# Interface mutations in a minibinder against a protein adenylyltransferase

The target is a protein adenylyltransferase, or possibly one domain of it. Its binding site combines a helical surface bearing hydrophobic and polar side chains with neighbouring strands and loops that carry several acidic residues.

Target sequence: MSYNPDLEIYRKKLRKMLPQLEDRYNVKYIGLFGSYVRGEQTTESDLDILVEFSKTPTLFQFINLENYLSDTLGIKVDLVMKDSLKPNIGKYILNEVRAV

Starting minibinder, 94 residues: MSERERALERIDELLRLLGRMKEARGRLKEGYEPPEVYKNPEKRRRDAEELMRETGLSAEQVLRQLVRRSMPMARRYAERVGDEEVRRFFEEFE

Predicted structure:
Amino acid sequence: MSYNPDLEIYRKKLRKMLPQLEDRYNVKYIGLFGSYVRGEQTTESDLDILVEFSKTPTLFQFINLENYLSDTLGIKVDLVMKDSLKPNIGKYILNEVRAV
Amino acid sequence: MSERERALERIDELLRLLGRMKEARGRLKEGYEPPEVYKNPEKRRRDAEELMRETGLSAEQVLRQLVRRSMPMARRYAERVGDEEVRRFFEEFE
């Protein structure tokens, strides 16, 4: 596993947030993928977060969660629902994702 | 047309544009497709009405809240992509 200190900072912050994410936002699974996981991030890169919910959020709740993560982590967050992944191509994202 | 119906039509337009913005980001990451609520007009209306019910907000208030929360993403998208429809929509609110 490649060491990425920027990734580990965000992963640690998200881990501390897990109780609230589970309780208030019905998050069942949360992981990181994309450029930060591959060590290819730039200063302009979004933090890509894959999420699965125990109860489907409303649109308002989903936008609120994305904004909450961005504000709390201090970085642009691109929140992606696992259910939004296309079957065949989505497997590449699932192969690289790192659980929080 | 009533103020409520006008606001609901604007919410529908906003959600369609949000879907387009998320789709553009998803194509850069291959394998991502925006949630069904952004793509399906009937679900967009149903979710908007559910938001009104859950929050007690009017359609106009829901519209304003969705715009406010979506503005940062829309501005970044419009700066990177020459999407006049998105730019004009959000300029009407500030």

At the start, helix 1 of the binder reaches target L59 and the acidic D46, D48, E66 and D78. The following loop runs past target V80, S84 and K86, while helices 2 and 3 meet target F60.

All structures and outcomes are computed rather than measured, with changes in binding read from how a structure prediction model scores each variant's interface. Each trial mutates the best design so far, called the template, and is compared with it.

## 1. E54D and Q65R

Together, E54D and Q65R are predicted to weaken binding, so the starting design remains the template. Binder E54 in helix 2 only grazes target T58, while Q65 in helix 3 rests against target F60. The variant cannot be placed reliably on the target. A charge beside the phenyl ring may be unfavorable, but the effects of the two mutations cannot be separated.

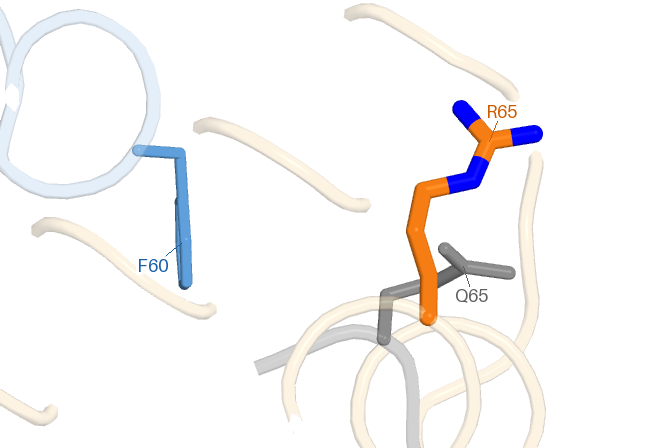
Binder Q65R beside target F60, with the old side chain in gray, the new one in orange and the target residue in blue. Only one of the repeated predictions is pictured each time, with dashes for its possible hydrogen bonds; some don't hold up in repeat predictions, and the text doesn't count them.

## 2. R80K

R80K leaves the modelled interaction about the same and is not kept. Binder R80 in helix 3 lies near the similarly charged target K76, whereas the lysine just reaches target E44. The positive charge is conserved, so the local electrostatics probably change little.

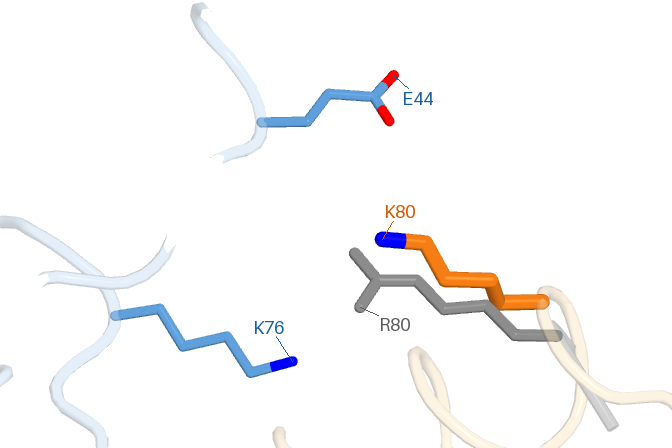
Binder R80K with target E44 and K76.

## 3. V37M

With V37M, the modelled interaction gets stronger, and the variant becomes the template. Valine at this binder loop position scarcely reaches target L59, but methionine lies against both L59 and F62. Its longer, flexible side chain appears to span a gap to the hydrophobic surface that the short, branched valine leaves open.

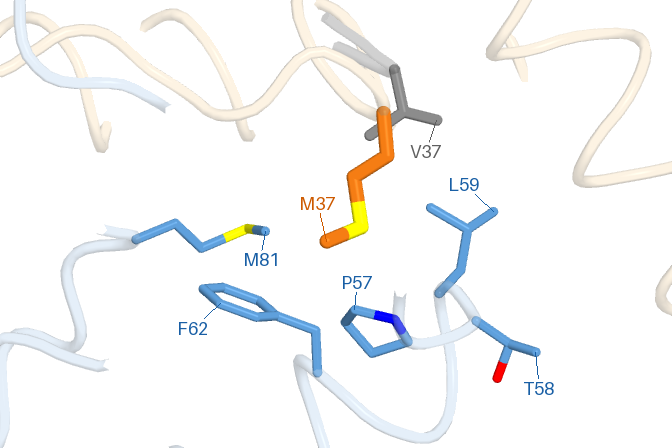
Binder V37M with target P57, T58, L59, F62 and M81.

## 4. R25N and Y32S

The variant carrying R25N and Y32S is inferior by the score and is set aside. In the template, R25 of helix 1 forms a salt bridge with target D46, and loop residue Y32 covers target V80. Asparagine lacks the charge and serine lacks the ring. Either loss could matter, and the variant has no dependable bound structure to distinguish them.

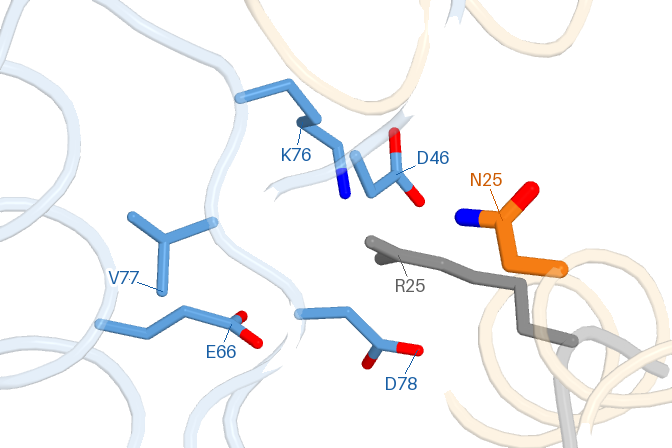
Binder R25N with target D46, E66, K76, V77 and D78.

## 5. L15Y

L15Y is predicted to weaken binding, and the template stands. Binder L15 in helix 1 makes a hydrophobic contact with target L59. With tyrosine there, the binder's placement becomes uncertain. The larger, polar-tipped ring may fit poorly in a space that suits leucine.

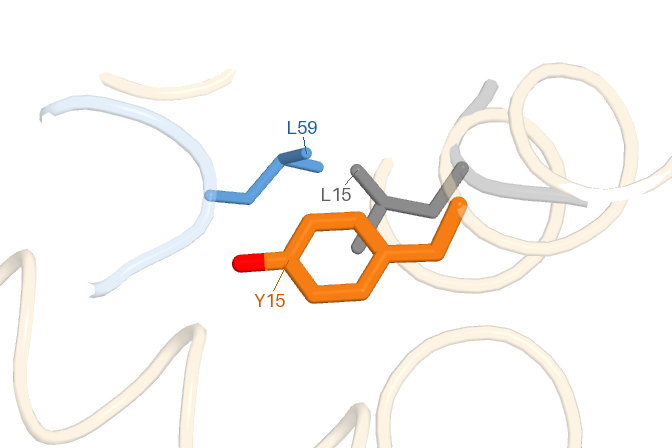
Binder L15Y beside target L59.

## 6. M37A

The modelled interaction gets weaker with M37A, so methionine stays. Alanine holds no consistent contact with the target, giving up the methionine's contacts with target L59 and F62. Elsewhere, binder Y38 meets target L59 and binder Q65 leaves target F60. Together with trial 3, this suggests that position 37 needs enough length to reach the hydrophobic patch.

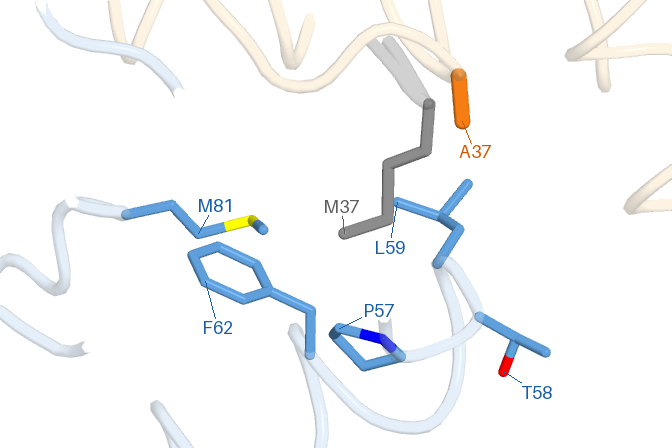
Binder M37A with target P57, T58, L59, F62 and M81.

## 7. R69F

R69F is far inferior by the score and is rejected. Binder R69 in helix 3 lies along target F60 and I63 and hydrogen-bonds to target N64 and the backbone of N67. The variant yields no trustworthy bound arrangement. A rigid ring with no polar group plausibly suits this partly polar surface much less than a flexible, polar side chain.

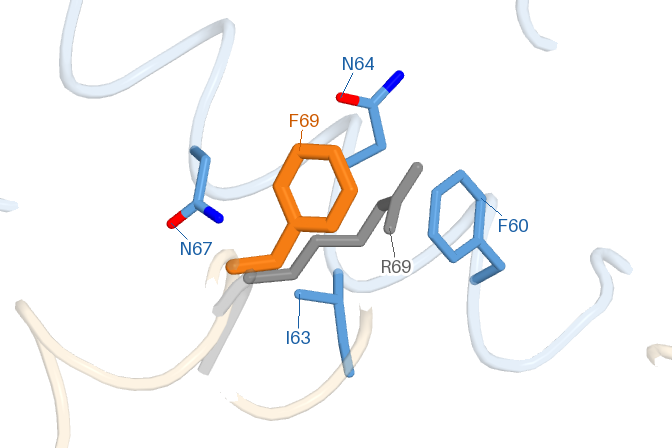
Binder R69F with target F60, I63, N64 and N67.

## 8. E30S

Predicted binding is essentially unchanged by E30S, and the template is retained. Binder loop residue E30 has no persistent target partner, and serine only brushes target R38 and Y92. Neither side chain seems to contribute much in this template.

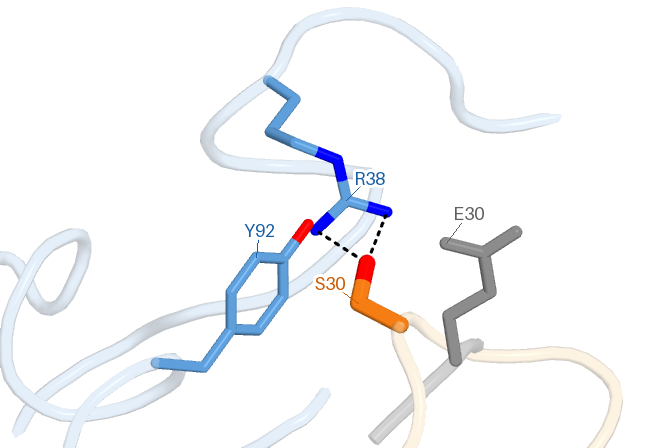
Binder E30S near target R38 and Y92, with the old binder superimposed on the new pose.

## 9. L15V

L15V makes the modelled interaction weaker and is dropped. Valine still touches target L59, but the binder shifts. Its Y38 gains contact with target L59, and its D47 meets target T58 and hydrogen-bonds to the L59 backbone. Meanwhile, binder Q65 and R69 both lose target F60. Since tyrosine also falls short, leucine's size and shape may be what seats helix 1 well.

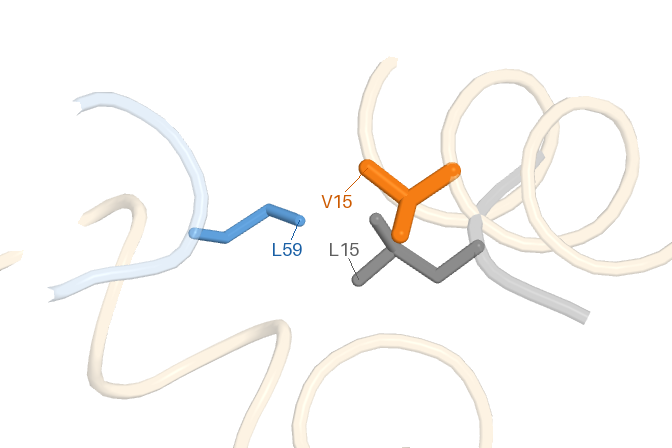
Binder L15V beside target L59.

## 10. L51Y

L51Y is predicted to strengthen binding greatly and joins V37M in the template. Binder L51 in helix 2 contacts target T58, L59 and F60, whereas tyrosine concentrates on F60 and the binder settles into a different position.

Binder L15 now reaches target F60, K22 reaches target F62, and E30 reaches target F33. Binder Q65 and R69 leave target F60, and R69 loses its hydrogen bond to target N64. The gain may come from contact between aromatic rings, from the repositioning, or from both.

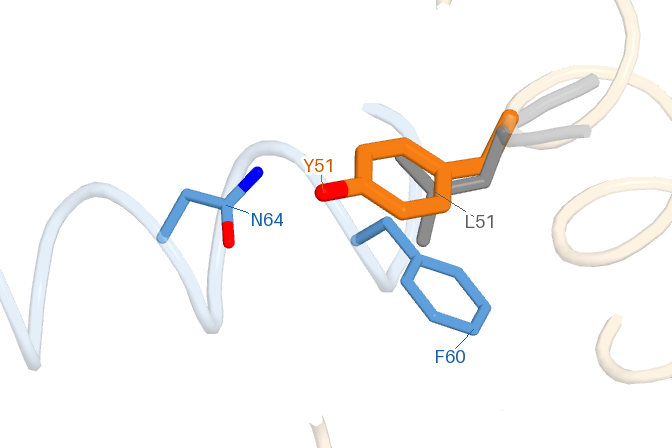
Binder L51Y near target F60 and N64, with the old binder superimposed on the new pose.

## 11. K22W

With K22W, the modelled interaction gets much weaker, and the template is unchanged. Binder K22 in helix 1 lies against target F62, forms salt bridges with target E66 and D78, and hydrogen-bonds to the backbone of target L79. Tryptophan keeps only the F62 contact.

The salt bridges from binder R25 to target D46 and from binder E30 to target R38 also disappear. New contacts, including binder Y32 with target L85, apparently cannot make up for removing a positive charge from between acidic residues.

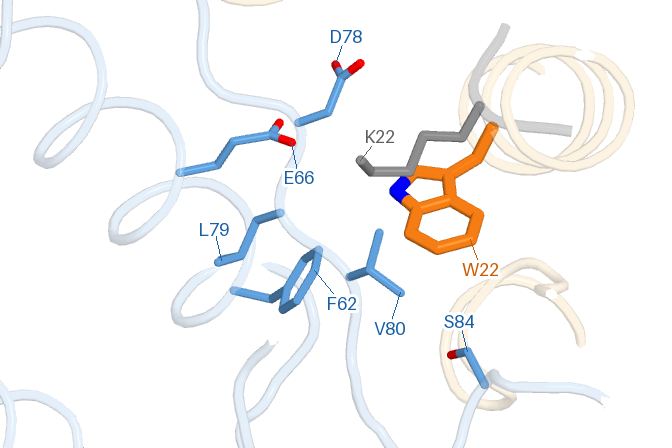
Binder K22W with target F62, E66, D78, L79, V80 and S84.

## 12. K22N and M37Y

Combining K22N with M37Y gives a variant that is far inferior by the score, and neither mutation is kept. Its bound arrangement is uncertain. The short, neutral asparagine cannot reproduce the lysine's salt bridges to target E66 and D78. Tyrosine may also crowd the space where methionine fits against target P57, T58, L59 and F62. The trial does not show how much each mutation costs.

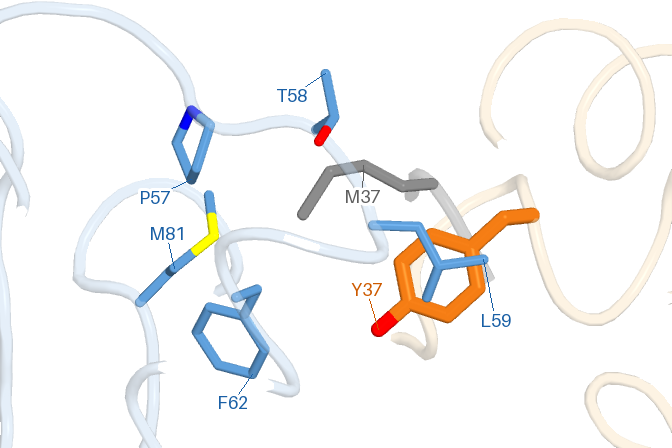
Binder M37Y with target P57, T58, L59, F62 and M81.

## 13. Y38L

Y38L is predicted to weaken binding sharply, so tyrosine is retained. This binder loop residue spans target L59, F62 and I63, while leucine reaches only L59. Binder K22 also loses target F62, E30 its salt bridge to target R38, and R69 its hydrogen bond to the target N67 backbone. Hydrophobicity alone seems insufficient here, and the ring's breadth probably matters.

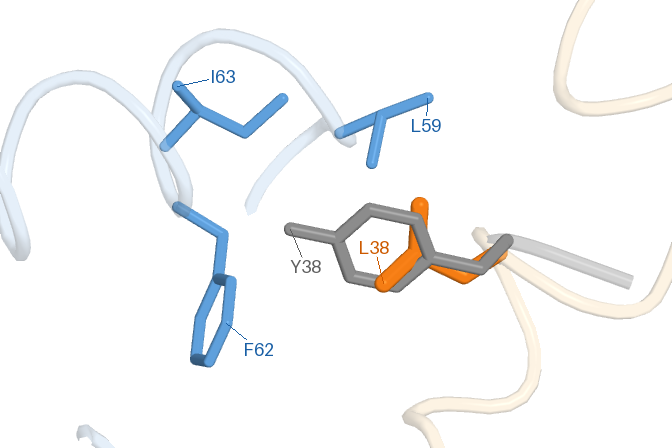
Binder Y38L with target L59, F62 and I63.

## 14. K22Y

K22Y makes the modelled interaction much weaker and is discarded. Tyrosine keeps contact with target F62 and hydrogen-bonds to target E66, but the lysine's salt bridges are gone. Binder R25 moves from target D46 to E66 and the L79 backbone, while binder K29 picks up target D46. As with tryptophan, the missing charge is the likely cause, and this rearrangement does not offset it.

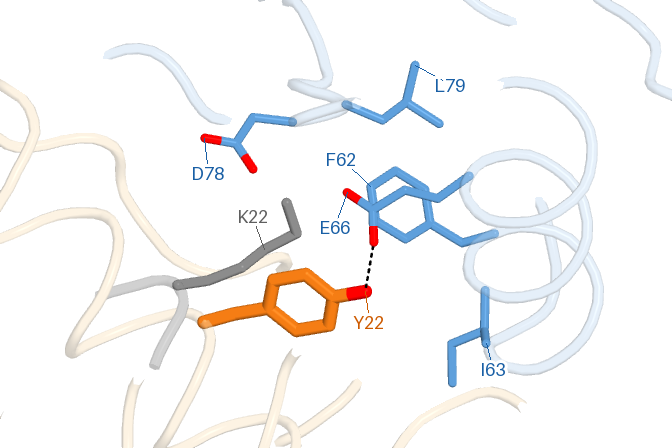
Binder K22Y with target F62, I63, E66, D78 and L79.

## 15. M73D

M73D is superior by the score and enters the template. Methionine in binder helix 3 simply leans on target K76, whereas aspartate keeps that contact and adds a salt bridge. Binder K29 also gains a salt bridge to target D78, G31 a backbone hydrogen bond to target K86, and Y32 a contact with target L85. Binder K22 loses target F62, and E30 its salt bridge to target R38. Pairing with the lysine's charge is the simplest explanation, though the loop contacts may help.

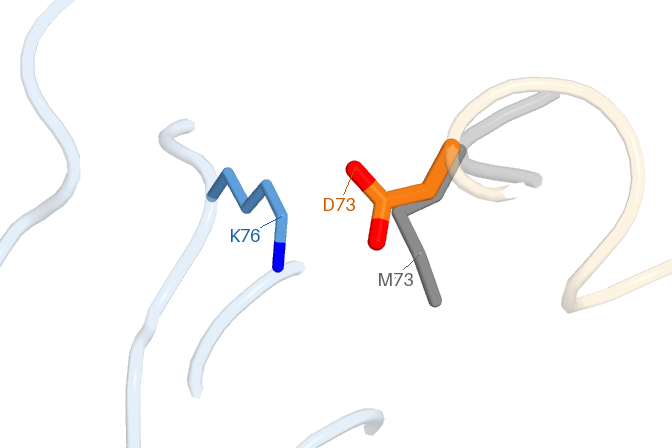
Binder M73D beside target K76.

## 16. E30G and P34A

E30G and P34A together are predicted to strengthen binding, and both are carried forward. Binder position 30 only skims target I89 beforehand, and I89 and I93 afterwards. Position 34 stays in marginal contact with target S84. These contacts do not explain the gain. Altered loop flexibility is a possibility, but neither mutation can be credited alone.

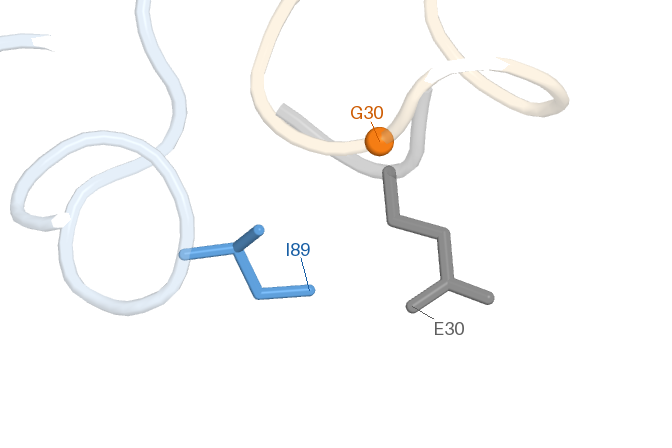
Binder E30G near target I89.

## 17. R69K

R69K is about level with the template by the score and is not adopted. In this template, binder R69 rests on target N67, hydrogen-bonds to its side chain and backbone, and forms a salt bridge with target D71. Lysine keeps the N67 contact and the salt bridge, suggesting that the lost hydrogen bonds add little.

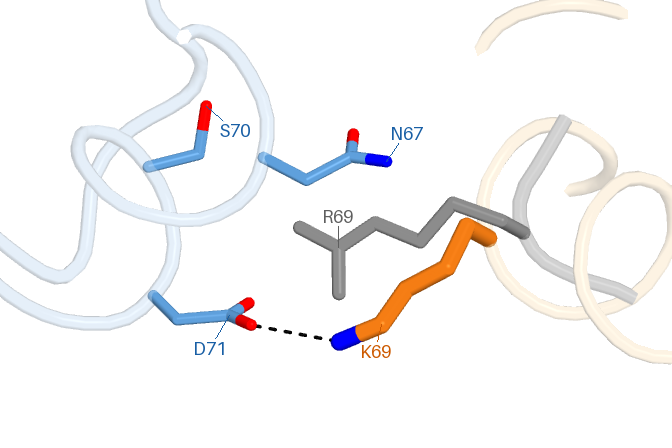
Binder R69K with target N67, S70 and D71.

## 18. R69Q

R69Q has no clear effect on predicted binding, so arginine stays. Glutamine makes only slight contact with target N67 and has no salt bridge to target D71, and binder R25 loses its contact with target D78. The charge at position 69 thus appears dispensable here. The large penalty for phenylalanine in trial 7 may reflect its rigid, nonpolar ring or the different pose of that earlier template.

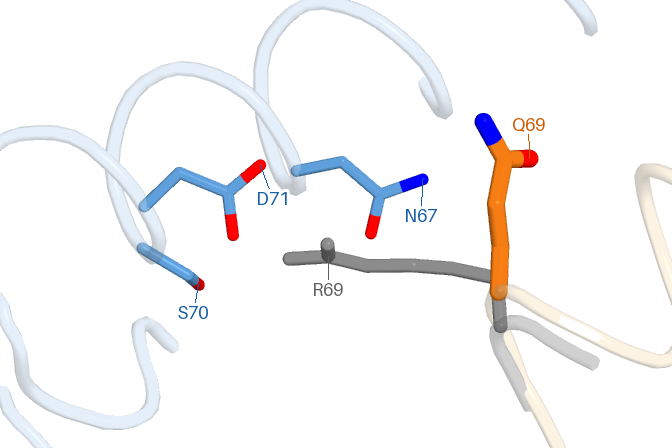
Binder R69Q with target N67, S70 and D71.

## Best design

The best design is the variant from trial 16, carrying E30G, P34A, V37M, L51Y and M73D. It is far superior to the start by the score, and its interface is predicted with confidence.

Final sequence: MSERERALERIDELLRLLGRMKEARGRLKGGYEAPEMYKNPEKRRRDAEEYMRETGLSAEQVLRQLVRRSMPDARRYAERVGDEEVRRFFEEFE

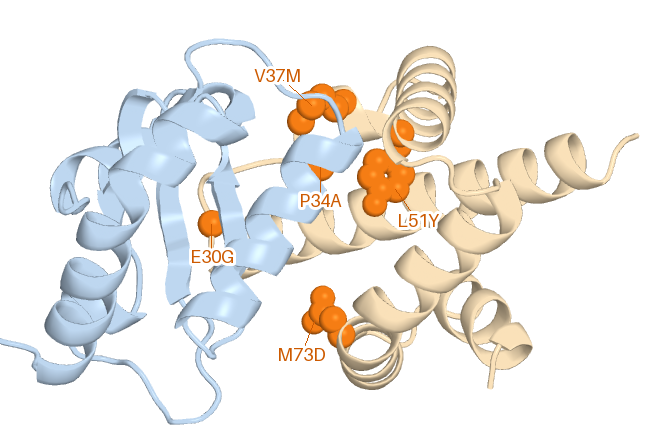
The whole final complex, with the target in pale blue, the binder in pale orange and side chains that differ from the start as orange spheres.

## What the target wants from a binder

The predictions favor well-fitted coverage of the hydrophobic patch formed by target L59, F60, F62 and I63. On the binder, this means tyrosine at 51, a broad aromatic ring at 38, a long, flexible methionine at 37 and leucine at 15. Smaller side chains at these positions are predicted to weaken binding, as is tyrosine at 15.

Around that patch, the predictions favor complementary charges. The clearest cases are binder K22, between target E66 and D78, and binder D73, opposite target K76. Binder R25 and K29 engage the target's acidic strands and loop, and binder Y32 covers target V80 and L85, although none of these is tested alone. The binder loop also hydrogen-bonds to the backbone of target S84 and K86, and it scores better with G30 and A34 as a pair.

Binder position 69 accepts arginine, lysine or glutamine in the final template, and position 80 accepts either arginine or lysine in the starting one. The changes most clearly disfavored in the predictions are an aromatic residue in place of K22, leucine in place of Y38 and, at least in the earlier pose, phenylalanine at 69.